# Side-chain edits in a minibinder against a DinB family protein

The target is a DinB family protein from Spirochaetales, possibly a single domain of it: MISEPKVYEEQIESFFEMMERYAPVSGVVLNSDAWSLKEMVGHLIDSASNNHQRFIRLQTEKELRFPPYDAESWKTISHAQSCDYSCLITLWKSYNLYLLHIIKNADPKSLSNVWISEKGEKPLDSIIEDFFRHLEWHRELFLKRAAEIEAAGQPGNS

The starting design is a minibinder of 64 residues: QRRPLVLRGKVPPEDNSMVVDLFNRYQEARRRGSAADAARADSIEAFLRRFLTDEDFAALARMQ

Modelled complex:
Amino acid sequence: MISEPKVYEEQIESFFEMMERYAPVSGVVLNSDAWSLKEMVGHLIDSASNNHQRFIRLQTEKELRFPPYDAESWKTISHAQSCDYSCLITLWKSYNLYLLHIIKNADPKSLSNVWISEKGEKPLDSIIEDFFRHLEWHRELFLKRAAEIEAAGQPGNS
Amino acid sequence: QRRPLVLRGKVPPEDNSMVVDLFNRYQEARRRGSAADAARADSIEAFLRRFLTDEDFAALARMQ
């Protein structure tokens, strides 16, 4: 059970506004090892889809065997870099608001049901906590990348 | 041979490549050494330490 769902809704809305602000540079690739802003949003969609499965399935199964995914391979296969940015951020926002709705209505008896992977066991309540930490992590990473991209576009000053 | 990267902090394993990228940018800013680069490196380090242990930092430094 989450204690402050309105705070998380505001964080999703605020992150969306940040994503909109940086639309003009969303496709910039700084180097071959650096994800663009589009690719970061694509990763957030991939993460949402995996958590969607975990959040639902863990309310129907006491023990869920579900594979983790590889973010690099999903980035390569999804081709978010060539997708329309407005489409990406709209899907991300809507999907994450829906995930928050699912979390708010989660059956409290399911919170101890466990996801089993090669990394061990993780209960649903921990997966929910990690969902919010993951949003915080990526909000900061997105902002740092956006600042680097803007700095790189100003010759002679960085 | 390189050991597999195992992070003990709060970063999901799916994000390991993003952690490595951000850590490399931190190290590059430290190497450049200007006041602006040092401030940027301090900001990156503060961010990473919210999610990584000291042991994680040591492991990432050894990957160089």

The site on the target includes a helical stretch bearing R133, H134, W137, H138, E140, L141, K144, R145 and E148. Other target helices supply M40, H43, R54 and E72, and loops supply W35, P68 and Y69. All structures and changes in binding described here come from computation, not from laboratory measurement.

## The binder's loop and first two helices

The first mutant carries D15->E in the binder's first helix. The starting design cannot be placed reliably on the target, so D15 has no assignable contacts. With this edit applied, predicted binding is about the same. Placement remains uncertain with the longer acid, and the edit is dropped.

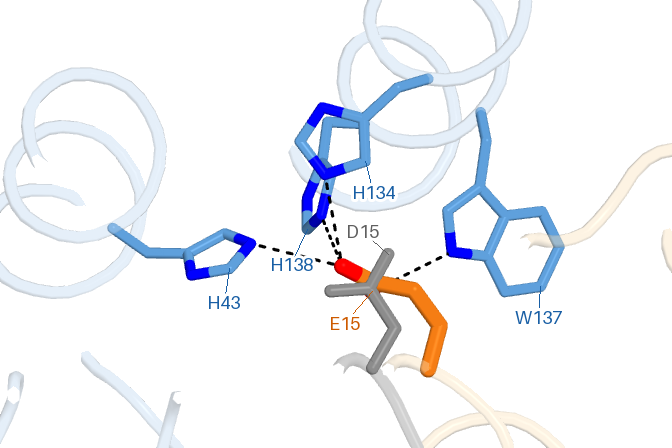
Binder edit D15->E, with the old side chain in gray, the new one in orange, and target H43, H134, W137 and H138 in blue. Throughout, dashed lines are the polar contacts of just the one model drawn; the description keeps to bonds found in a majority of the models.

The next mutant combines K10->D in the binder's loop with S43->D in its second helix, again without known prior contacts. In this variant, the binder's modelled hold on the target is far stronger, making it the best design so far. Binder D10 forms a salt bridge with target R133 and a hydrogen bond to target H134, despite lying near the like-charged target D130. Binder D43 pairs with target K144. Both acids plausibly complement positive charges on the target, although neither can be credited alone.

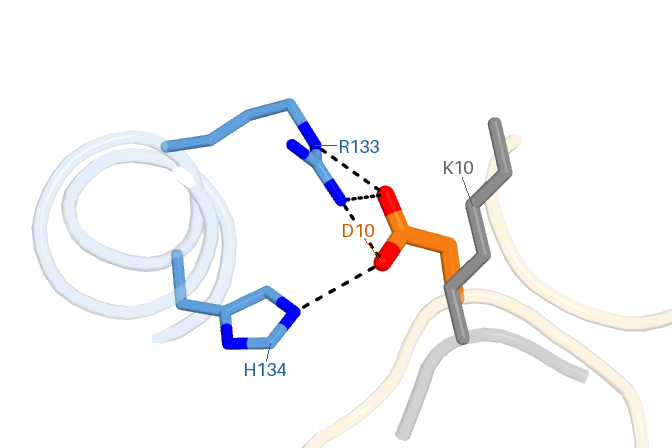
Binder edit K10->D beside target R133 and H134.

E14->D and F47->W alter a first-helix glutamate resting against target Y69 and a second-helix ring lying on target W137, E140 and K144. When introduced together, they are predicted to impair binding and are discarded. The binder no longer has a dependable placement. A shorter acid may lack reach, or a larger ring may crowd the site, but these effects cannot be separated.

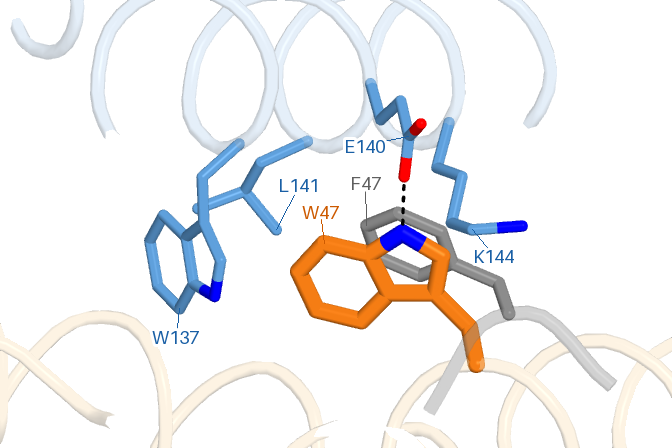
Binder edit F47->W among target W137, E140, L141 and K144.

In the binder's first helix, M18 touches target W35, M40, H43 and L141, while Q27 has no lasting partner. The binder is modified through M18->L and Q27->A, and its predicted affinity rises, so both edits are kept. L18 retains contact with target W35 and L141, and binder R25 no longer sits close to the like-charged target R145. Leucine, being less flexible, may suit this hydrophobic patch, and alanine may steady the helix; their shares are unknown.

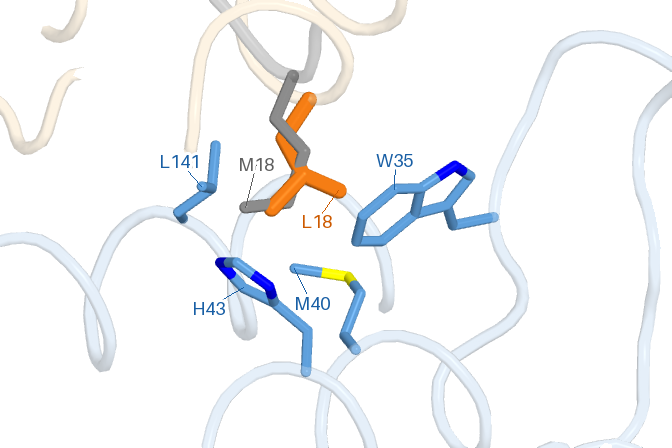
Binder edit M18->L among target W35, M40, H43 and L141.

## Where the loop meets the first helix

L7->F enlarges a binder loop residue that makes no persistent contact with the target. With it applied, binding is expected to be reduced, and leucine stays. F7 makes a backbone hydrogen bond to target K119, and binder E14 gains a salt bridge with target R54, but binder R50 loses its bridge to target E136. This exchange does not clearly explain the decline.

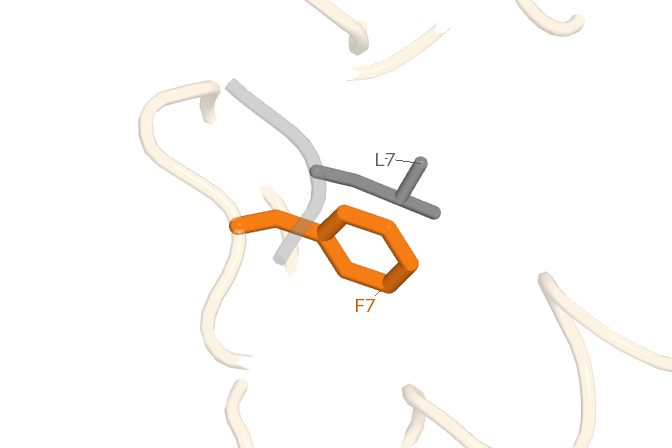
Binder edit L7->F, with no target residue near enough to be drawn.

P12->S replaces a binder loop proline nestled against target H134 and W137. In this mutant, the computed hold on the target is far weaker, and the edit is rejected. Serine only grazes target H134, while target W137 loses its packing with binder V11 and its hydrogen bond with binder D15, which now rests against it instead. Proline probably supplies both a packing surface and a rigid backbone that positions its neighbours.

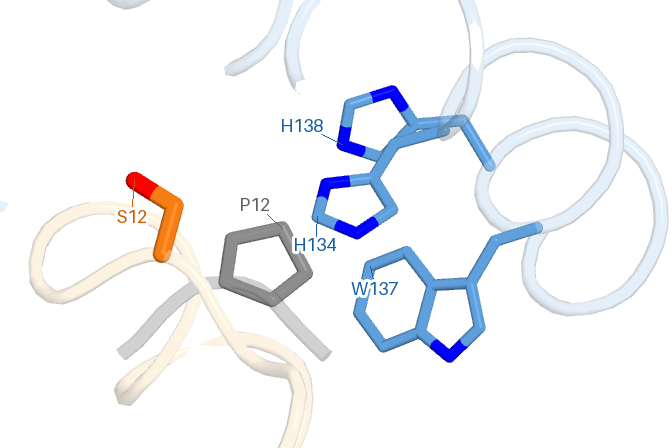
Binder edit P12->S near target H134, W137 and H138.

E14->S and V19->A shorten binder side chains that lie against target Y69 and W137, respectively. Introduced together, they greatly impair predicted binding and are not retained. The mutant has no reliable position on the target, perhaps because less surface meets those aromatic rings, although either edit could be responsible.

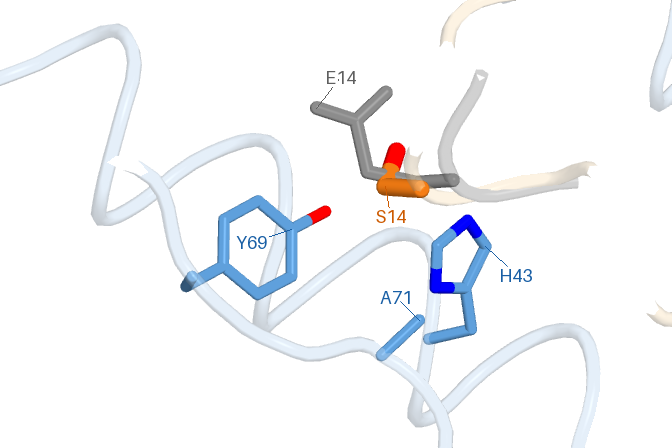
Binder edit E14->S near target H43, Y69 and A71.

D10->E lengthens the binder acid that pairs with target R133 and hydrogen-bonds to target H134. With this modification, computed affinity falls, so aspartate remains. E10 keeps the salt bridge and leans on target R133, but the hydrogen bond disappears. Charge alone appears insufficient, with the shorter side chain better placed to serve both partners.

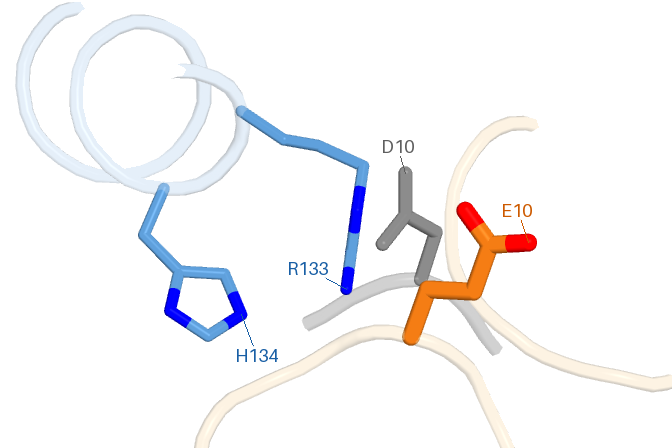
Binder edit D10->E beside target R133 and H134.

The following mutant joins E14->M, at the contact with target Y69, to D15->S, where the binder's aspartate hydrogen-bonds to target H43, W137 and H138. With both applied, modelled binding is sharply reduced, and neither is kept. No trustworthy placement emerges. Removing adjacent acids may dismantle a polar anchor, though the loss cannot be assigned to either one.

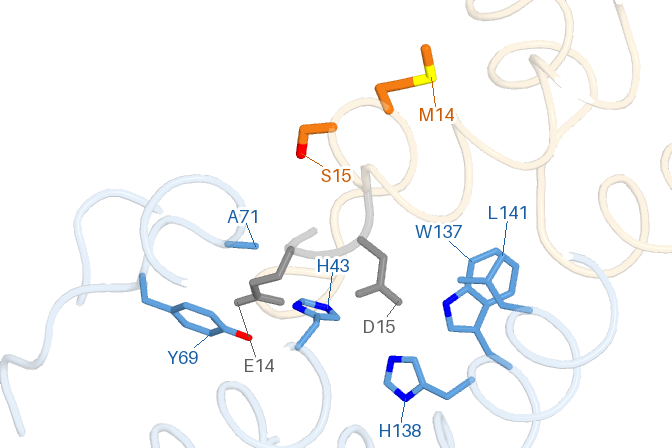
Binder edits D15->S and E14->M, laid onto the earlier design's pose, with target H43, Y69, A71, W137, H138 and L141.

D10->H returns to the binder's partner for target R133 and H134. In this mutant, the predicted hold is weaker, and the edit is set aside. Histidine rests on target R133 without the salt bridge or the hydrogen bond, and binder R25 again approaches target R145. As with glutamate, the result suggests that this position prefers a short acid.

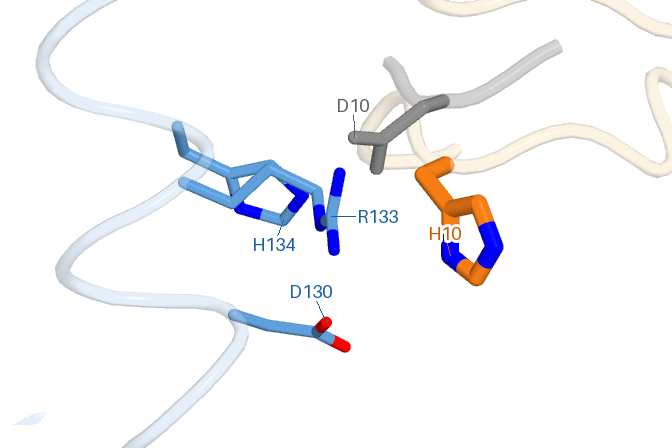
Binder edit D10->H near target D130, R133 and H134.

## Along the binder's helices

L22->A trims a first-helix leucine that touches target K144. When introduced into this binder, it improves predicted binding, giving the best design so far. A22 only brushes target L141, but binder F51 gains contact with target E136, even as binder R25 nears the like-charged target R145. Less bulk may let the helices settle more comfortably against the target.

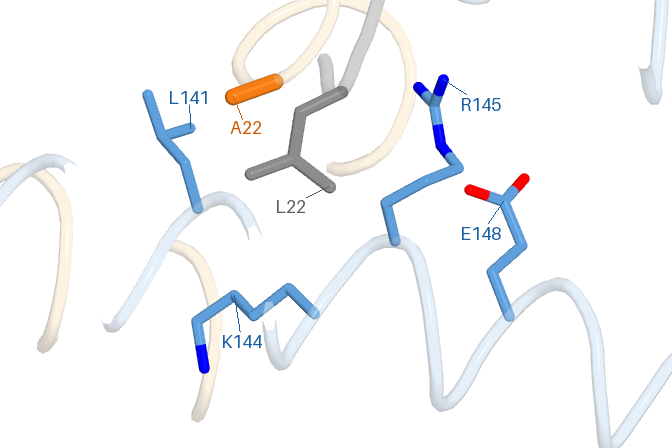
Binder edit L22->A near target L141, K144, R145 and E148.

A59->Q lies in the binder's third helix, at a position with no regular target partner. Modelled affinity holds roughly steady, and the edit is not carried forward. Glutamine finds no lasting contact either, consistent with a position outside the interface.

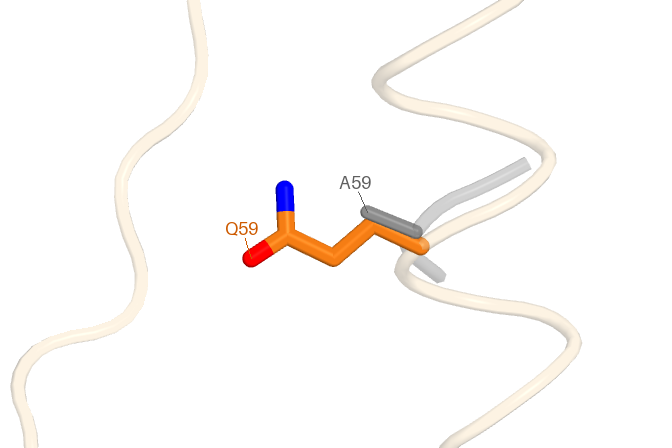
Binder edit A59->Q, with no target residue within drawing range.

S17->R replaces a first-helix serine that touches and hydrogen-bonds to target E72. With it applied, binding is predicted to be reduced, so serine stays. Arginine forms a salt bridge with target E72, hydrogen-bonds to the backbone of target D33, and lies against target D33 and W35. These contacts do not explain the decline, though immobilizing a long, charged side chain may carry a cost.

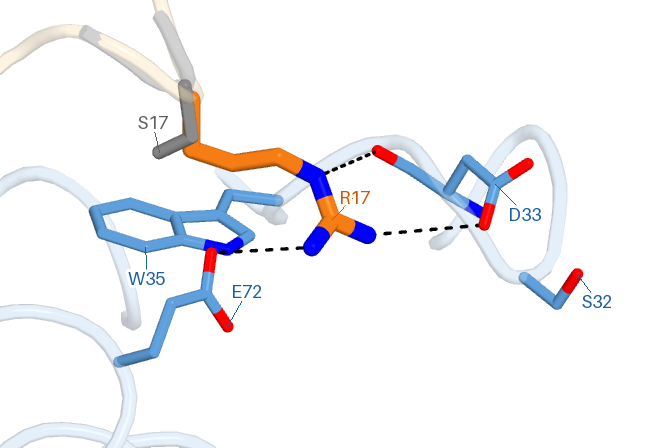
Binder edit S17->R near target S32, D33, W35 and E72.

E14->Q removes the charge, while preserving the size, of the binder residue against target Y69. In this mutant, the computed hold is far weaker, and glutamate is retained. Q14 still meets target Y69 and adds a backbone hydrogen bond to target H43, while the binder's loop makes backbone hydrogen bonds to target K119. However, binder P12 loses its packing and D15 its hydrogen bond with target W137, and binder S17 loses its bond to target E72. The charge may help orient this region, possibly through attraction to target R54.

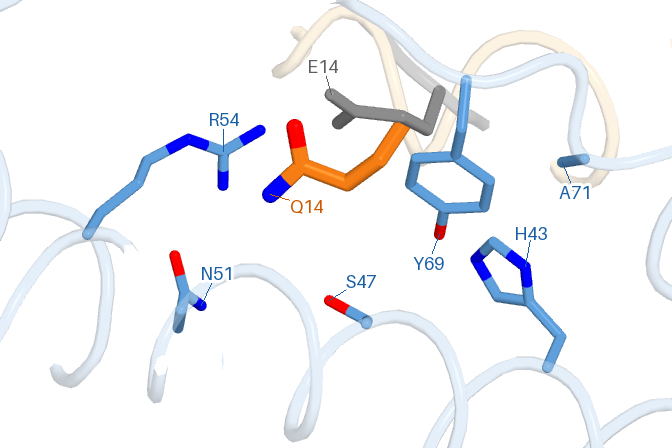
Binder edit E14->Q near target H43, R54, Y69 and A71.

## The ends of the first helix and the adjoining loop

A29->H enlarges a residue late in the binder's first helix that has no stable target contact. Predicted affinity rises, and this mutant becomes the best design so far. H29 rests against target E148 and hydrogen-bonds to it, probably extending the interface. At the helix's other end, binder E14 gains a salt bridge with target R54, packing with target P68 and a hydrogen bond to the backbone of target Y69. Binder D10 is no longer close to target D130, while binder V11 and P12 release target W137.

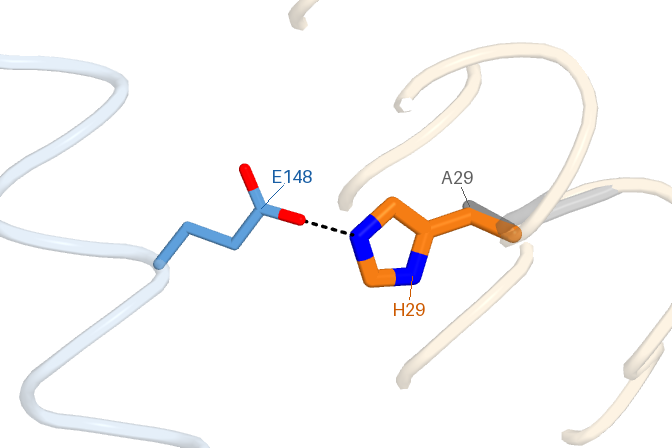
Binder edit A29->H beside target E148, with the old binder laid onto the new pose.

D10->P and P12->D swap the binder's loop acid, bonded to target R133 and H134, with the proline resting on target H134. Together they lower expected affinity steeply and are discarded. P10 has no consistent partner, and D12 scarcely reaches target R54. In line with the single edits at these positions, each side chain's value seems to depend on its exact location.

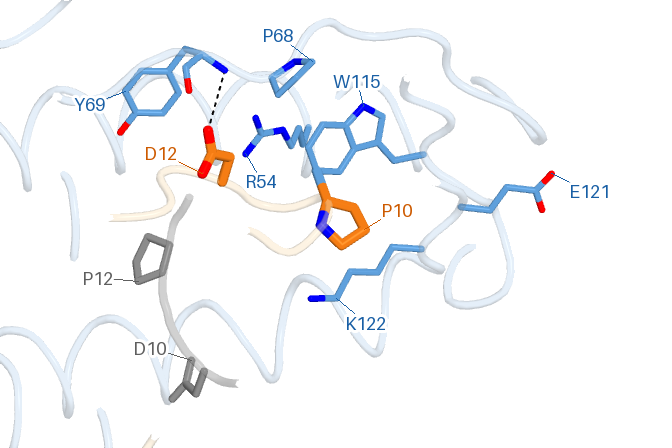
Binder edits D10->P and P12->D, with the old binder laid onto the new pose, near target R54, P68, Y69 and W115.

## What the target wants from a binder

The best design overall carries K10->D, M18->L, L22->A, Q27->A, A29->H and S43->D: QRRPLVLRGDVPPEDNSLVVDAFNRYAEHRRRGSAADAARADDIEAFLRRFLTDEDFAALARMQ

It is predicted to bind far better than the starting design, with a confidently modelled interface.

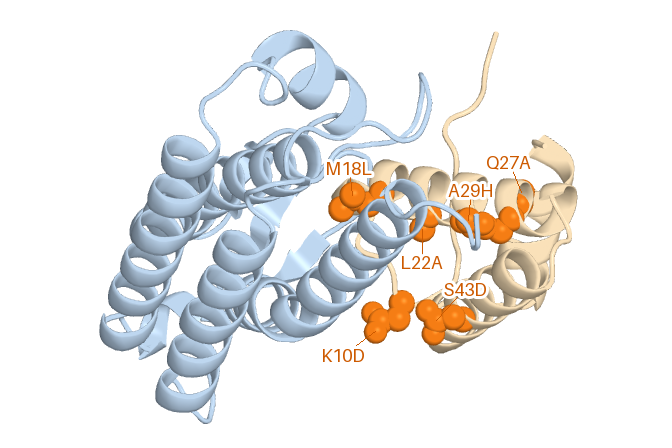
The whole final complex, with the target in pale blue, the binder in pale orange, and side chains that differ from the start as orange spheres.

The predictions favor a hydrophobic centre, in which binder L18, V19, F47 and F51 surround target W137, with L18 also reaching target W35, M40 and L141. Beside it, binder position 22 does better with alanine than with leucine.

Around this centre, they favor precisely placed polar groups. These are a short acid at binder position 10 for target R133 and H134, glutamate at 14 for target R54 and Y69, and histidine at 29 for target E148, supported by proline at 12 and serine at 17. Binder D15 bonds to target H43 and H138, and binder D21, R25, D43 and R50 pair with target R145, E148, K144 and E140, respectively, although their individual contributions are not established.

The predictions disfavor lengthening or neutralizing binder D10, neutralizing E14, replacing P12, and introducing phenylalanine at 7 or arginine at 17. Tryptophan at 47, alanine at 19 and serine at 15 are suspect only through paired edits. Added contacts do not guarantee better predicted binding, particularly when existing ones are disturbed.